# Nanobody design against a PROP1-like PPR domain-containing protein

Our target is a PROP1-like PPR domain-containing protein from fabids.

Target sequence: MAMASSANKKKPKNNQTPESQFSCNLNFYSKSKDLHSAISLYDTALSQSTRLNQHHFNTLLYLCSISLNDPSTKDLSLRYGFRVFDHMVSNGIKTQ

Starting nanobody, numbered sequentially like the target: EVQLAESGGGLVEPGGSLRLSCAASGRLSNIAWTGWGRQAPGKQRELVATITRGGDTMYVDSVKGRFTISRDNAKNTVYLQMNSLKPEDTAVYYCNALELTRNPNVPVSWGQGTQVTVSS

Co-folded model of the target and the binder:
Amino acid sequence: MAMASSANKKKPKNNQTPESQFSCNLNFYSKSKDLHSAISLYDTALSQSTRLNQHHFNTLLYLCSISLNDPSTKDLSLRYGFRVFDHMVSNGIKTQ
Amino acid sequence: EVQLAESGGGLVEPGGSLRLSCAASGRLSNIAWTGWGRQAPGKQRELVATITRGGDTMYVDSVKGRFTISRDNAKNTVYLQMNSLKPEDTAVYYCNALELTRNPNVPVSWGQGTQVTVSS
């Protein structure tokens, strides 16, 4: 999956699924360390009842973890890290 | 993989206190998020408290001001101090850890759980 990085998020095509669009956009925002866009994407997915998988949750949590080092994103990282973590726990995504 | 073992559960009166401990087999410094969840009978498991590698804490609203999460890296142990316990806190409490790895498919590790019962 190739993502353009010259601007904001890639424009979706009509024949992409919401889950496929979410995955593409999330990977792009994670690689660019764009916490605000990733959070907006997550909140939109919640409002649309988009199902998230283990890869999605871990990508969001990883981004939150690395964003804790920047004071401008620390509070947002803590709040959404907890929210995303709790969401993952409630969906039963675990191995033990 | 991190192995987690909880202890400190029991029966306590409303208003009482308990301190849960979670011993980890791996280093906690390799863990991005660790904390406690709980599962009451007939309910989904919920996150109660988390602590990051940097020591920042977050709590579910229902326990704020009553529960305190902490950790001791030298002992490789996470604690949950539970004060002002209420009957609705009755649940099996599970320690958890999410390893920060290059592989985003690594699942959350959970312990076996310790029962907390708040009853007169």

Every structure and outcome here is computed from a model of the interface, not measured.

## 1. Positions 52, 96, 98 and 104

We change the binder's threonine 52 to aspartate in CDR2 and, in CDR3, asparagine 96 to aspartate, leucine 98 to tyrosine and proline 104 to alanine. Predicted binding is far weaker. The original residues meet the target's Leu68, Phe85, Leu61 and His55, respectively, but the variant has no reliable pose. Charges beside greasy side chains may be costly, though we cannot separate the replacements.

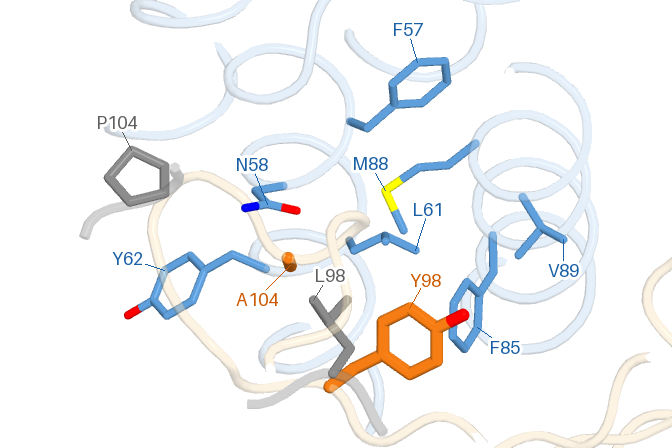
Proline 104 to alanine and leucine 98 to tyrosine, overlaid on the earlier pose near target Asn58, Leu61 and Phe85, with old side chains gray, new ones orange and the target blue. The close-ups each come from a single predicted structure, whose polar contacts are dashed; the text follows the consensus of the predictions, so the two can differ.

## 2. Positions 52, 98, 104 and 105

The starting design remains the current lead. Combining threonine 52 to alanine, leucine 98 to arginine, proline 104 to leucine and asparagine 105 to tyrosine is expected to hurt badly. Again the model cannot place the binder with confidence. Arginine seems a poor partner for the target's Leu61, but it is only one suspect.

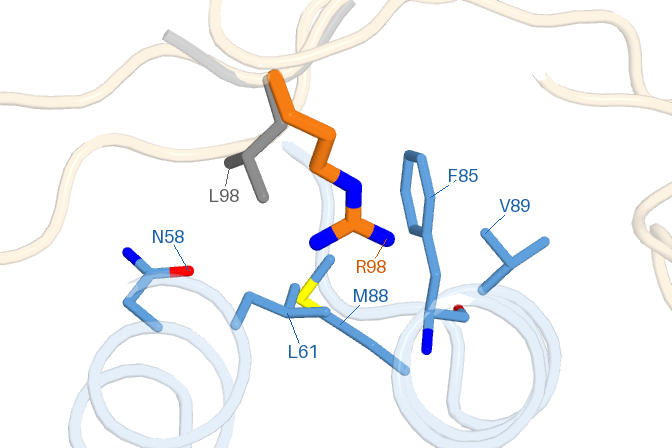
Leucine 98 to arginine, overlaid on the earlier pose near target Leu61, Phe85 and Met88.

## 3. Position 58

Methionine 58 to glutamate, in CDR2, is predicted to be harmless, with no clear gain. Both side chains lie against the target's Leu78 and Phe82, so glutamate's carbon stem may be enough here. We keep methionine.

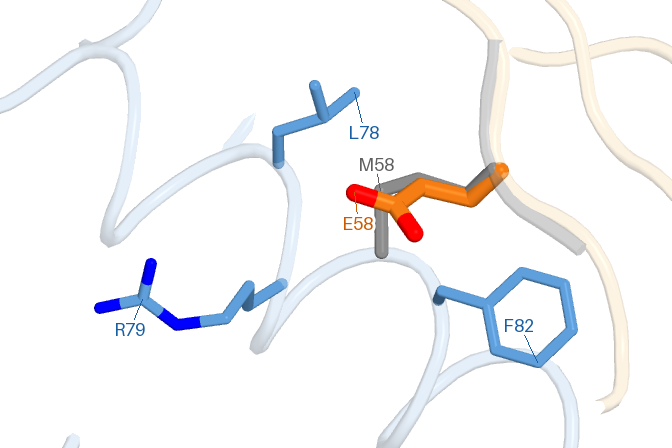
Methionine 58 to glutamate, beside target Leu78, Arg79 and Phe82.

## 4. Position 33

With tryptophan 33 to threonine, in CDR1, computed binding goes down sharply. Tryptophan rests on the target's helical residues Leu61, Gly81 and Phe85, while the variant finds no dependable pose. Glycine leaves room for a ring, and threonine is probably too small to cover this surface.

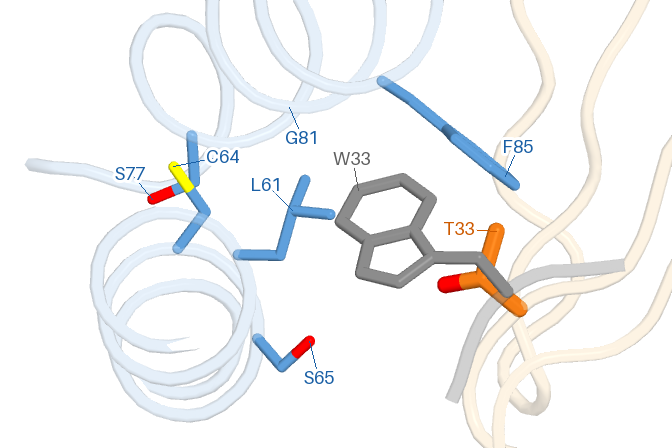
Tryptophan 33 to threonine, overlaid on the earlier pose near target Leu61, Gly81 and Phe85.

## 5. Position 58

Methionine 58 to valine leaves predicted binding about the same. The shorter side chain still reaches the target's Leu78 and Phe82, which suggests a tolerant position. The current lead stands.

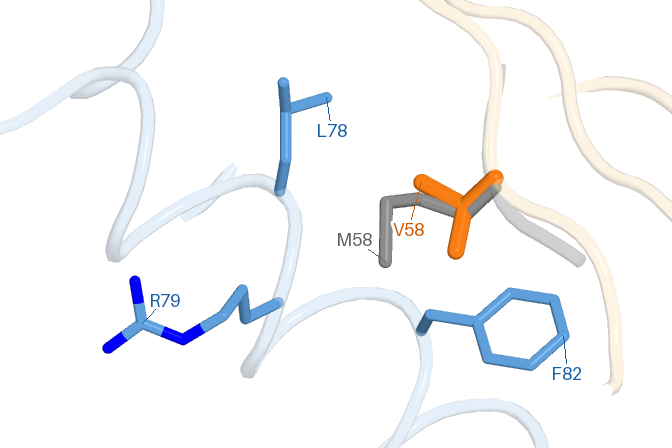
Methionine 58 to valine, beside target Leu78, Arg79 and Phe82.

## 6. Position 56

Aspartate 56 to arginine, in CDR2, is predicted to be harmful. Aspartate forms a salt bridge with the target's Lys74. Arginine pairs with the target's Asp75 instead, but brings positive charge close to that lysine, and the new bridge apparently fails to compensate.

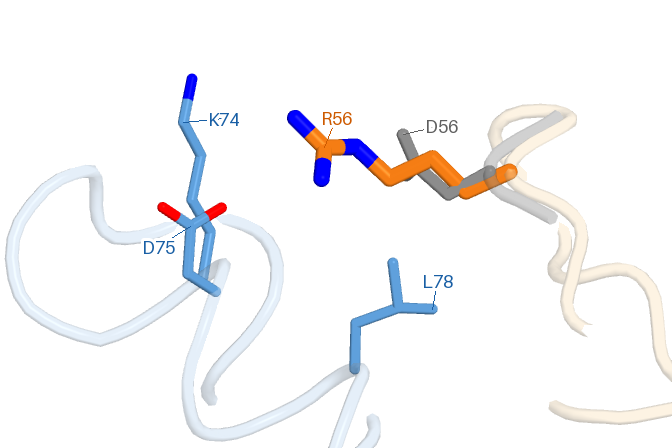
Aspartate 56 to arginine, near target Lys74, Asp75 and Leu78.

## 7. Position 100

For leucine 100 to isoleucine, in CDR3, predicted binding is stronger. Isoleucine keeps the contact with the target's Tyr62 and adds Ser65, so its earlier branch may fit this helix better. Other contacts shift too: binder Trp33 gains target Leu68 as binder Thr52 loses it, and binder Leu98 gains target Phe85. This variant becomes the current lead.

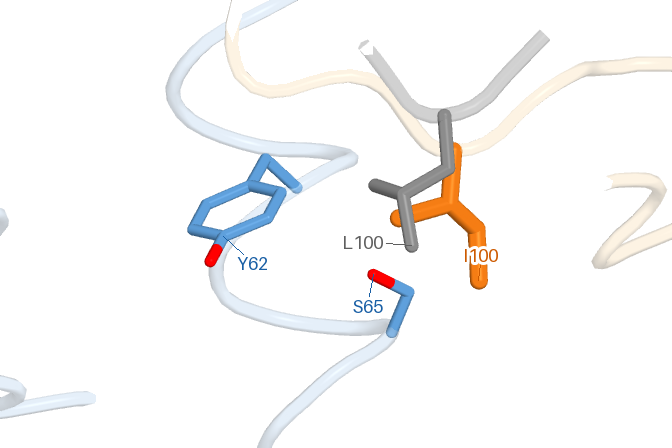
Leucine 100 to isoleucine, beside target Tyr62 and Ser65.

## 8. Position 56

Aspartate 56 to threonine is expected to hurt a great deal. The salt bridge to the target's Lys74 disappears, and threonine only grazes its Leu78. Binder Leu47 also loses its backbone hydrogen bond to target Asp86. With neutral and positive replacements both losing, we can infer that the negative charge matters.

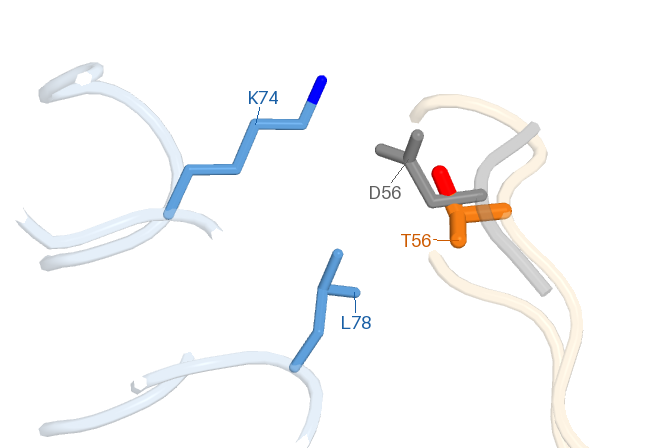
Aspartate 56 to threonine, near target Lys74 and Leu78.

## 9. Position 59

Computed binding goes down with tyrosine 59 to histidine, at the end of CDR2. Either ring merely brushes the target's Phe82. The effect may be indirect, since binder Met58, Leu98 and Ile100 lose contact with target Arg79, Phe85 and Ser65, respectively.

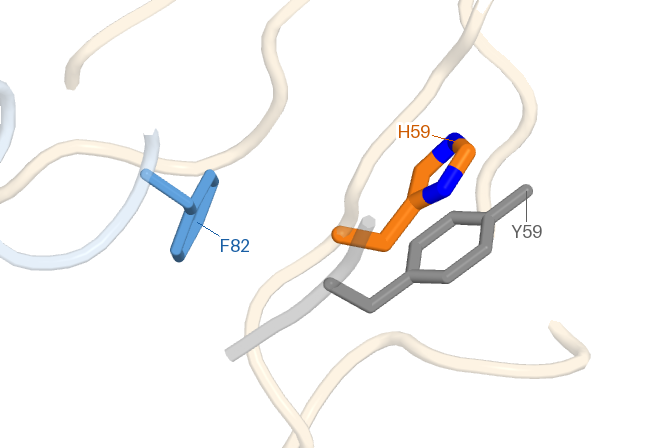
Tyrosine 59 to histidine, near target Phe82.

## 10. Positions 50, 59, 100 and 102

Next come threonine 50 to tyrosine and tyrosine 59 to aspartate in CDR2, with isoleucine 100 to valine and arginine 102 to phenylalanine in CDR3. Predicted binding is weaker. The new Tyr50 hydrogen-bonds to the target's backbone at Leu78 and Phe82. However, the shorter Val100 misses target Ser65, and Phe102 loses arginine's contact with target Tyr62. Added hydrogen bonds do not guarantee a better design.

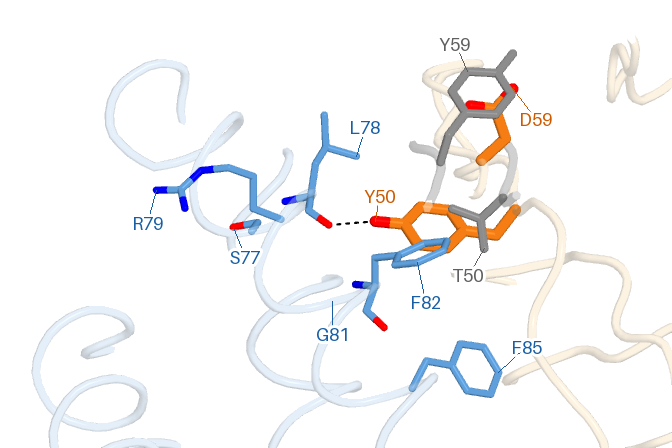
Threonine 50 to tyrosine and tyrosine 59 to aspartate, near target Leu78, Gly81 and Phe82.

## 11. Position 59

Tyrosine 59 to leucine is predicted to be harmful. Leucine skims the target's Phe82 just as tyrosine does, so the contacts do not explain the loss. Perhaps tyrosine supports the nanobody's own structure.

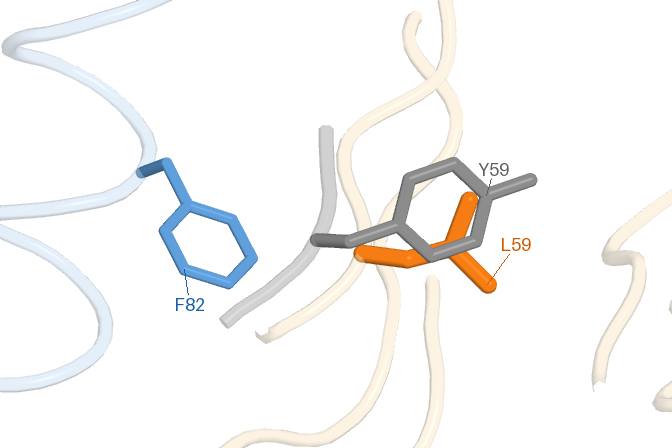
Tyrosine 59 to leucine, near target Phe82.

## 12. Positions 59, 105, 107 and 108

We pair tyrosine 59 to isoleucine with asparagine 105 to aspartate, proline 107 to glycine and valine 108 to histidine in CDR3. Computed binding goes down. The more polar His108 meets the target's Met88, whereas valine met its Phe85, and glycine may loosen the loop. Losing the binder's Tyr59 could also account for the result.

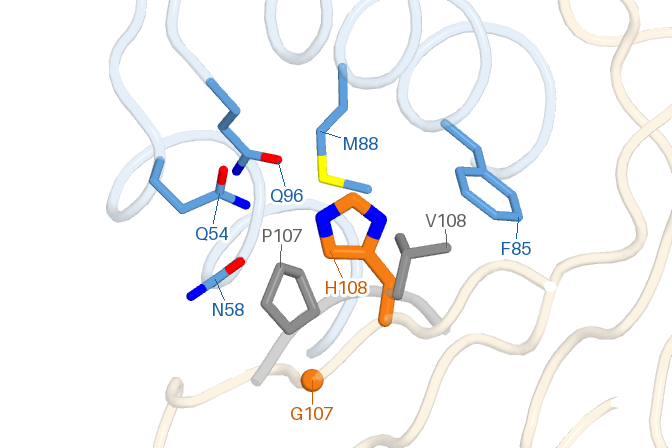
Valine 108 to histidine and proline 107 to glycine, near target Asn58, Phe85 and Met88.

## 13. Positions 28, 33, 105 and 107

Now take leucine 28 to threonine and tryptophan 33 to phenylalanine in CDR1, with asparagine 105 to threonine and proline 107 to arginine in CDR3. The combination is predicted to be helpful. Phe33 retains the target's Leu68 but gives up Ser65 and Gly81, while the other new residues make little or no contact. Binder Thr52, Asp56 and Pro104 now nestle against target Leu68, Lys74 and Tyr62, respectively. A smaller ring may let the binder settle differently, but no replacement earns the credit alone. All four enter the current lead.

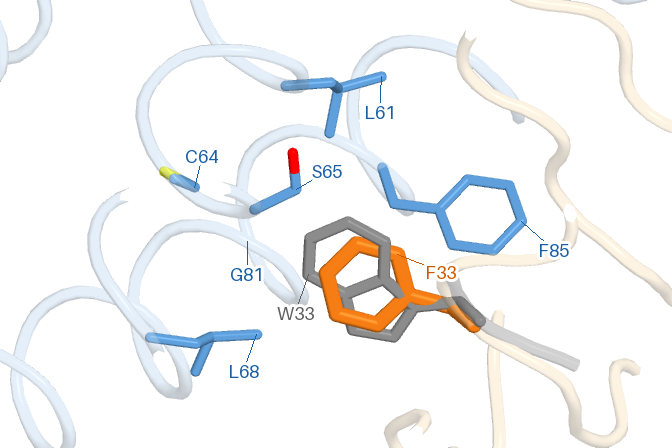
Tryptophan 33 to phenylalanine, among target Leu61, Ser65, Leu68 and Gly81.

## 14. Positions 57, 98, 101 and 106

Threonine 57 to methionine in CDR2 joins leucine 98 to tyrosine, threonine 101 to isoleucine and valine 106 to glutamine in CDR3. Predicted binding is much weaker. Tyr98 touches the target's Leu61 in place of Phe85. Gln106 hydrogen-bonds to the backbone of target Asn58 but abandons valine's nonpolar partners, target Leu61 and Met88. That lost hydrophobic packing is one plausible cause.

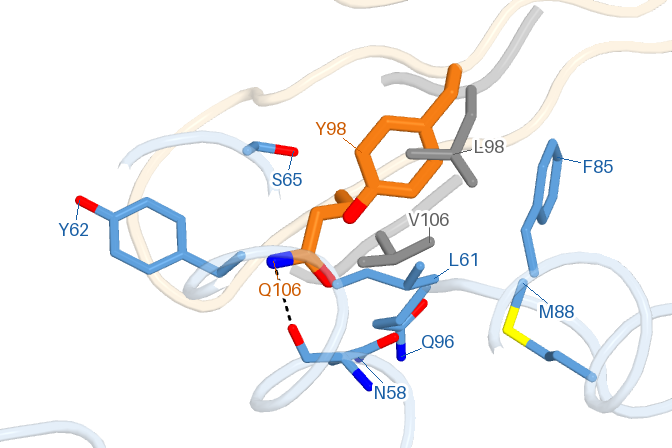
Valine 106 to glutamine and leucine 98 to tyrosine, near target Asn58, Leu61, Phe85 and Met88.

## 15. Positions 33, 57, 104 and 106

Together, phenylalanine 33 to threonine, threonine 57 to phenylalanine, proline 104 to asparagine and valine 106 to tryptophan are expected to hurt severely. Trp106 spreads across the target's Asn58, Leu61, Tyr62 and Ser65. But Thr33 loses target Leu68, and Asn104 scarcely reaches target Asn58 and Tyr62, where proline sat closely. The result fits the earlier cost of threonine at binder position 33, without isolating it.

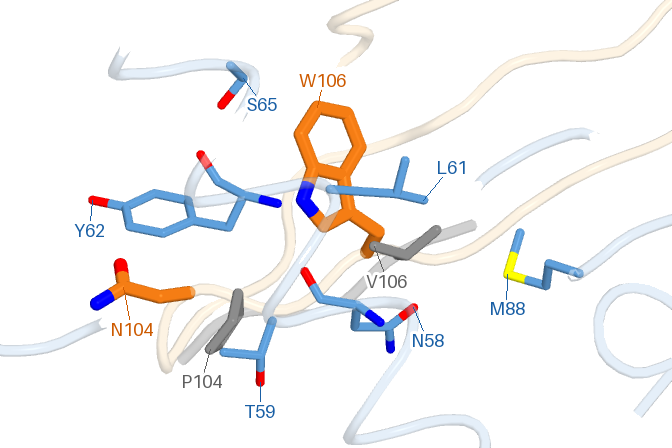
Valine 106 to tryptophan and proline 104 to asparagine, near target Asn58, Leu61, Tyr62 and Ser65.

## 16. Position 34

Threonine 34 to serine, in CDR1, is predicted to be neutral. Neither residue makes lasting contact with the target, so the missing methyl group probably matters little. We keep threonine.

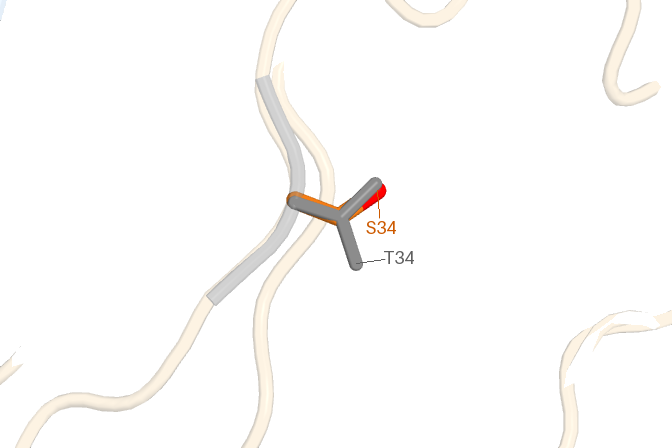
Threonine 34 to serine, with no target residue close enough to draw.

## 17. Position 108

With valine 108 to isoleucine, in CDR3, computed binding hardly moves. Isoleucine keeps the target's Phe85 and also reaches Met88 and Thr95. There seems to be room for the extra carbon but no reward, and valine stays.

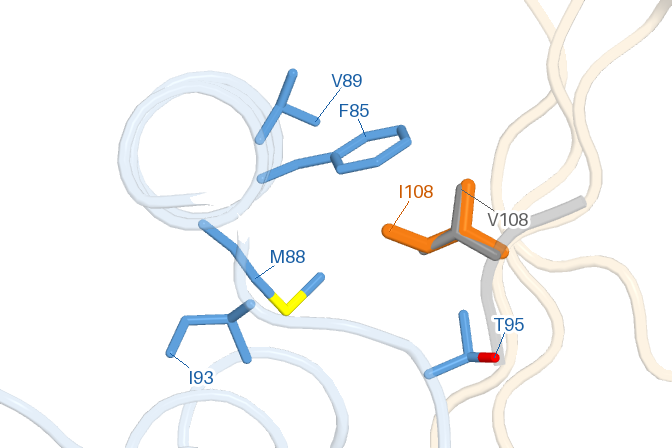
Valine 108 to isoleucine, beside target Phe85, Met88 and Thr95.

## 18. Position 103

Asparagine 103 to glutamate, in CDR3, is expected to help. Asparagine has no stable partner, and glutamate only brushes the target's Tyr62, so direct contacts do not explain the gain. A small shift in pose may contribute: binder Ala32 and Phe33 gain target Ser65, and Phe33 gains target Leu78, although some contacts elsewhere fade. We carry this replacement forward.

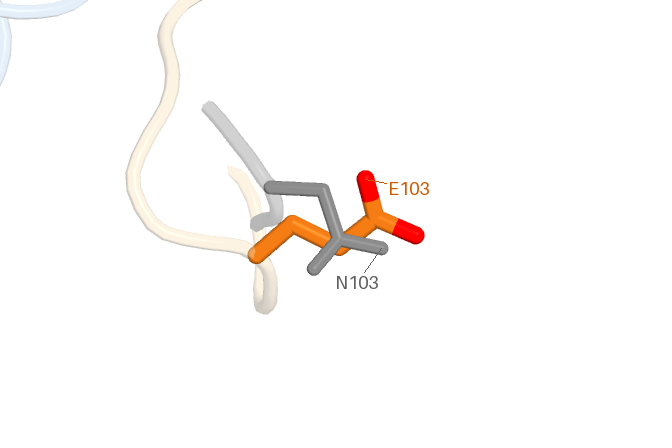
Asparagine 103 to glutamate, with no target residue close enough to draw.

## What the predictions favor

The best design overall is variant 18, with a confidently modelled interface and far stronger predicted binding than the start. It carries Thr28, Phe33, Ile100, Glu103, Thr105 and Arg107.

Final sequence: EVQLAESGGGLVEPGGSLRLSCAASGRTSNIAFTGWGRQAPGKQRELVATITRGGDTMYVDSVKGRFTISRDNAKNTVYLQMNSLKPEDTAVYYCNALEITREPTVRVSWGQGTQVTVSS

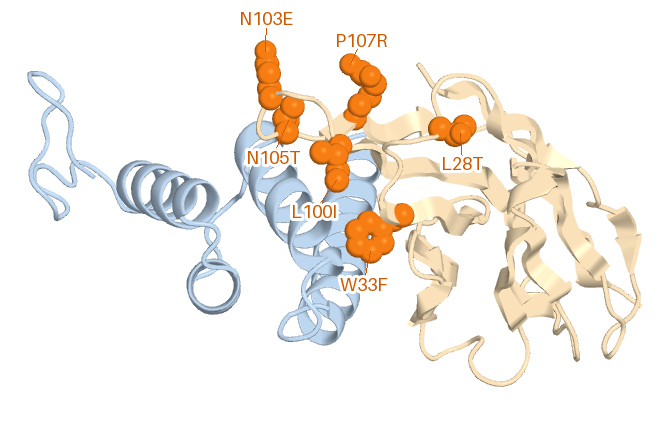
The whole final complex, with the target pale blue, the binder pale orange and side chains that differ from the start as orange spheres.

The predictions favor a binder that covers the target's largely hydrophobic helical surface and offers a negative charge to its Lys74. That means aspartate at binder position 56, and an aromatic ring at 33 against target Leu68. In CDR3, isoleucine at 100 suits target Tyr62 and Ser65. Binder Leu98, Pro104, Val106 and Val108 cover target Leu61, Tyr62 and Phe85 between them, although the first three are only ever replaced in groups. The framework's Arg45, Leu47 and Trp110, never varied, extend the interface over target Phe82, Phe85, Asp86 and Val89.

Away from the close contacts, the models prefer tyrosine at binder position 59 and glutamate at 103, for uncertain reasons. They tolerate glutamate or valine at 58, serine at 34 and isoleucine at 108. They advise against a small polar residue at 33, a neutral or positive one at 56 and, more tentatively, a bulky or charged one at 98.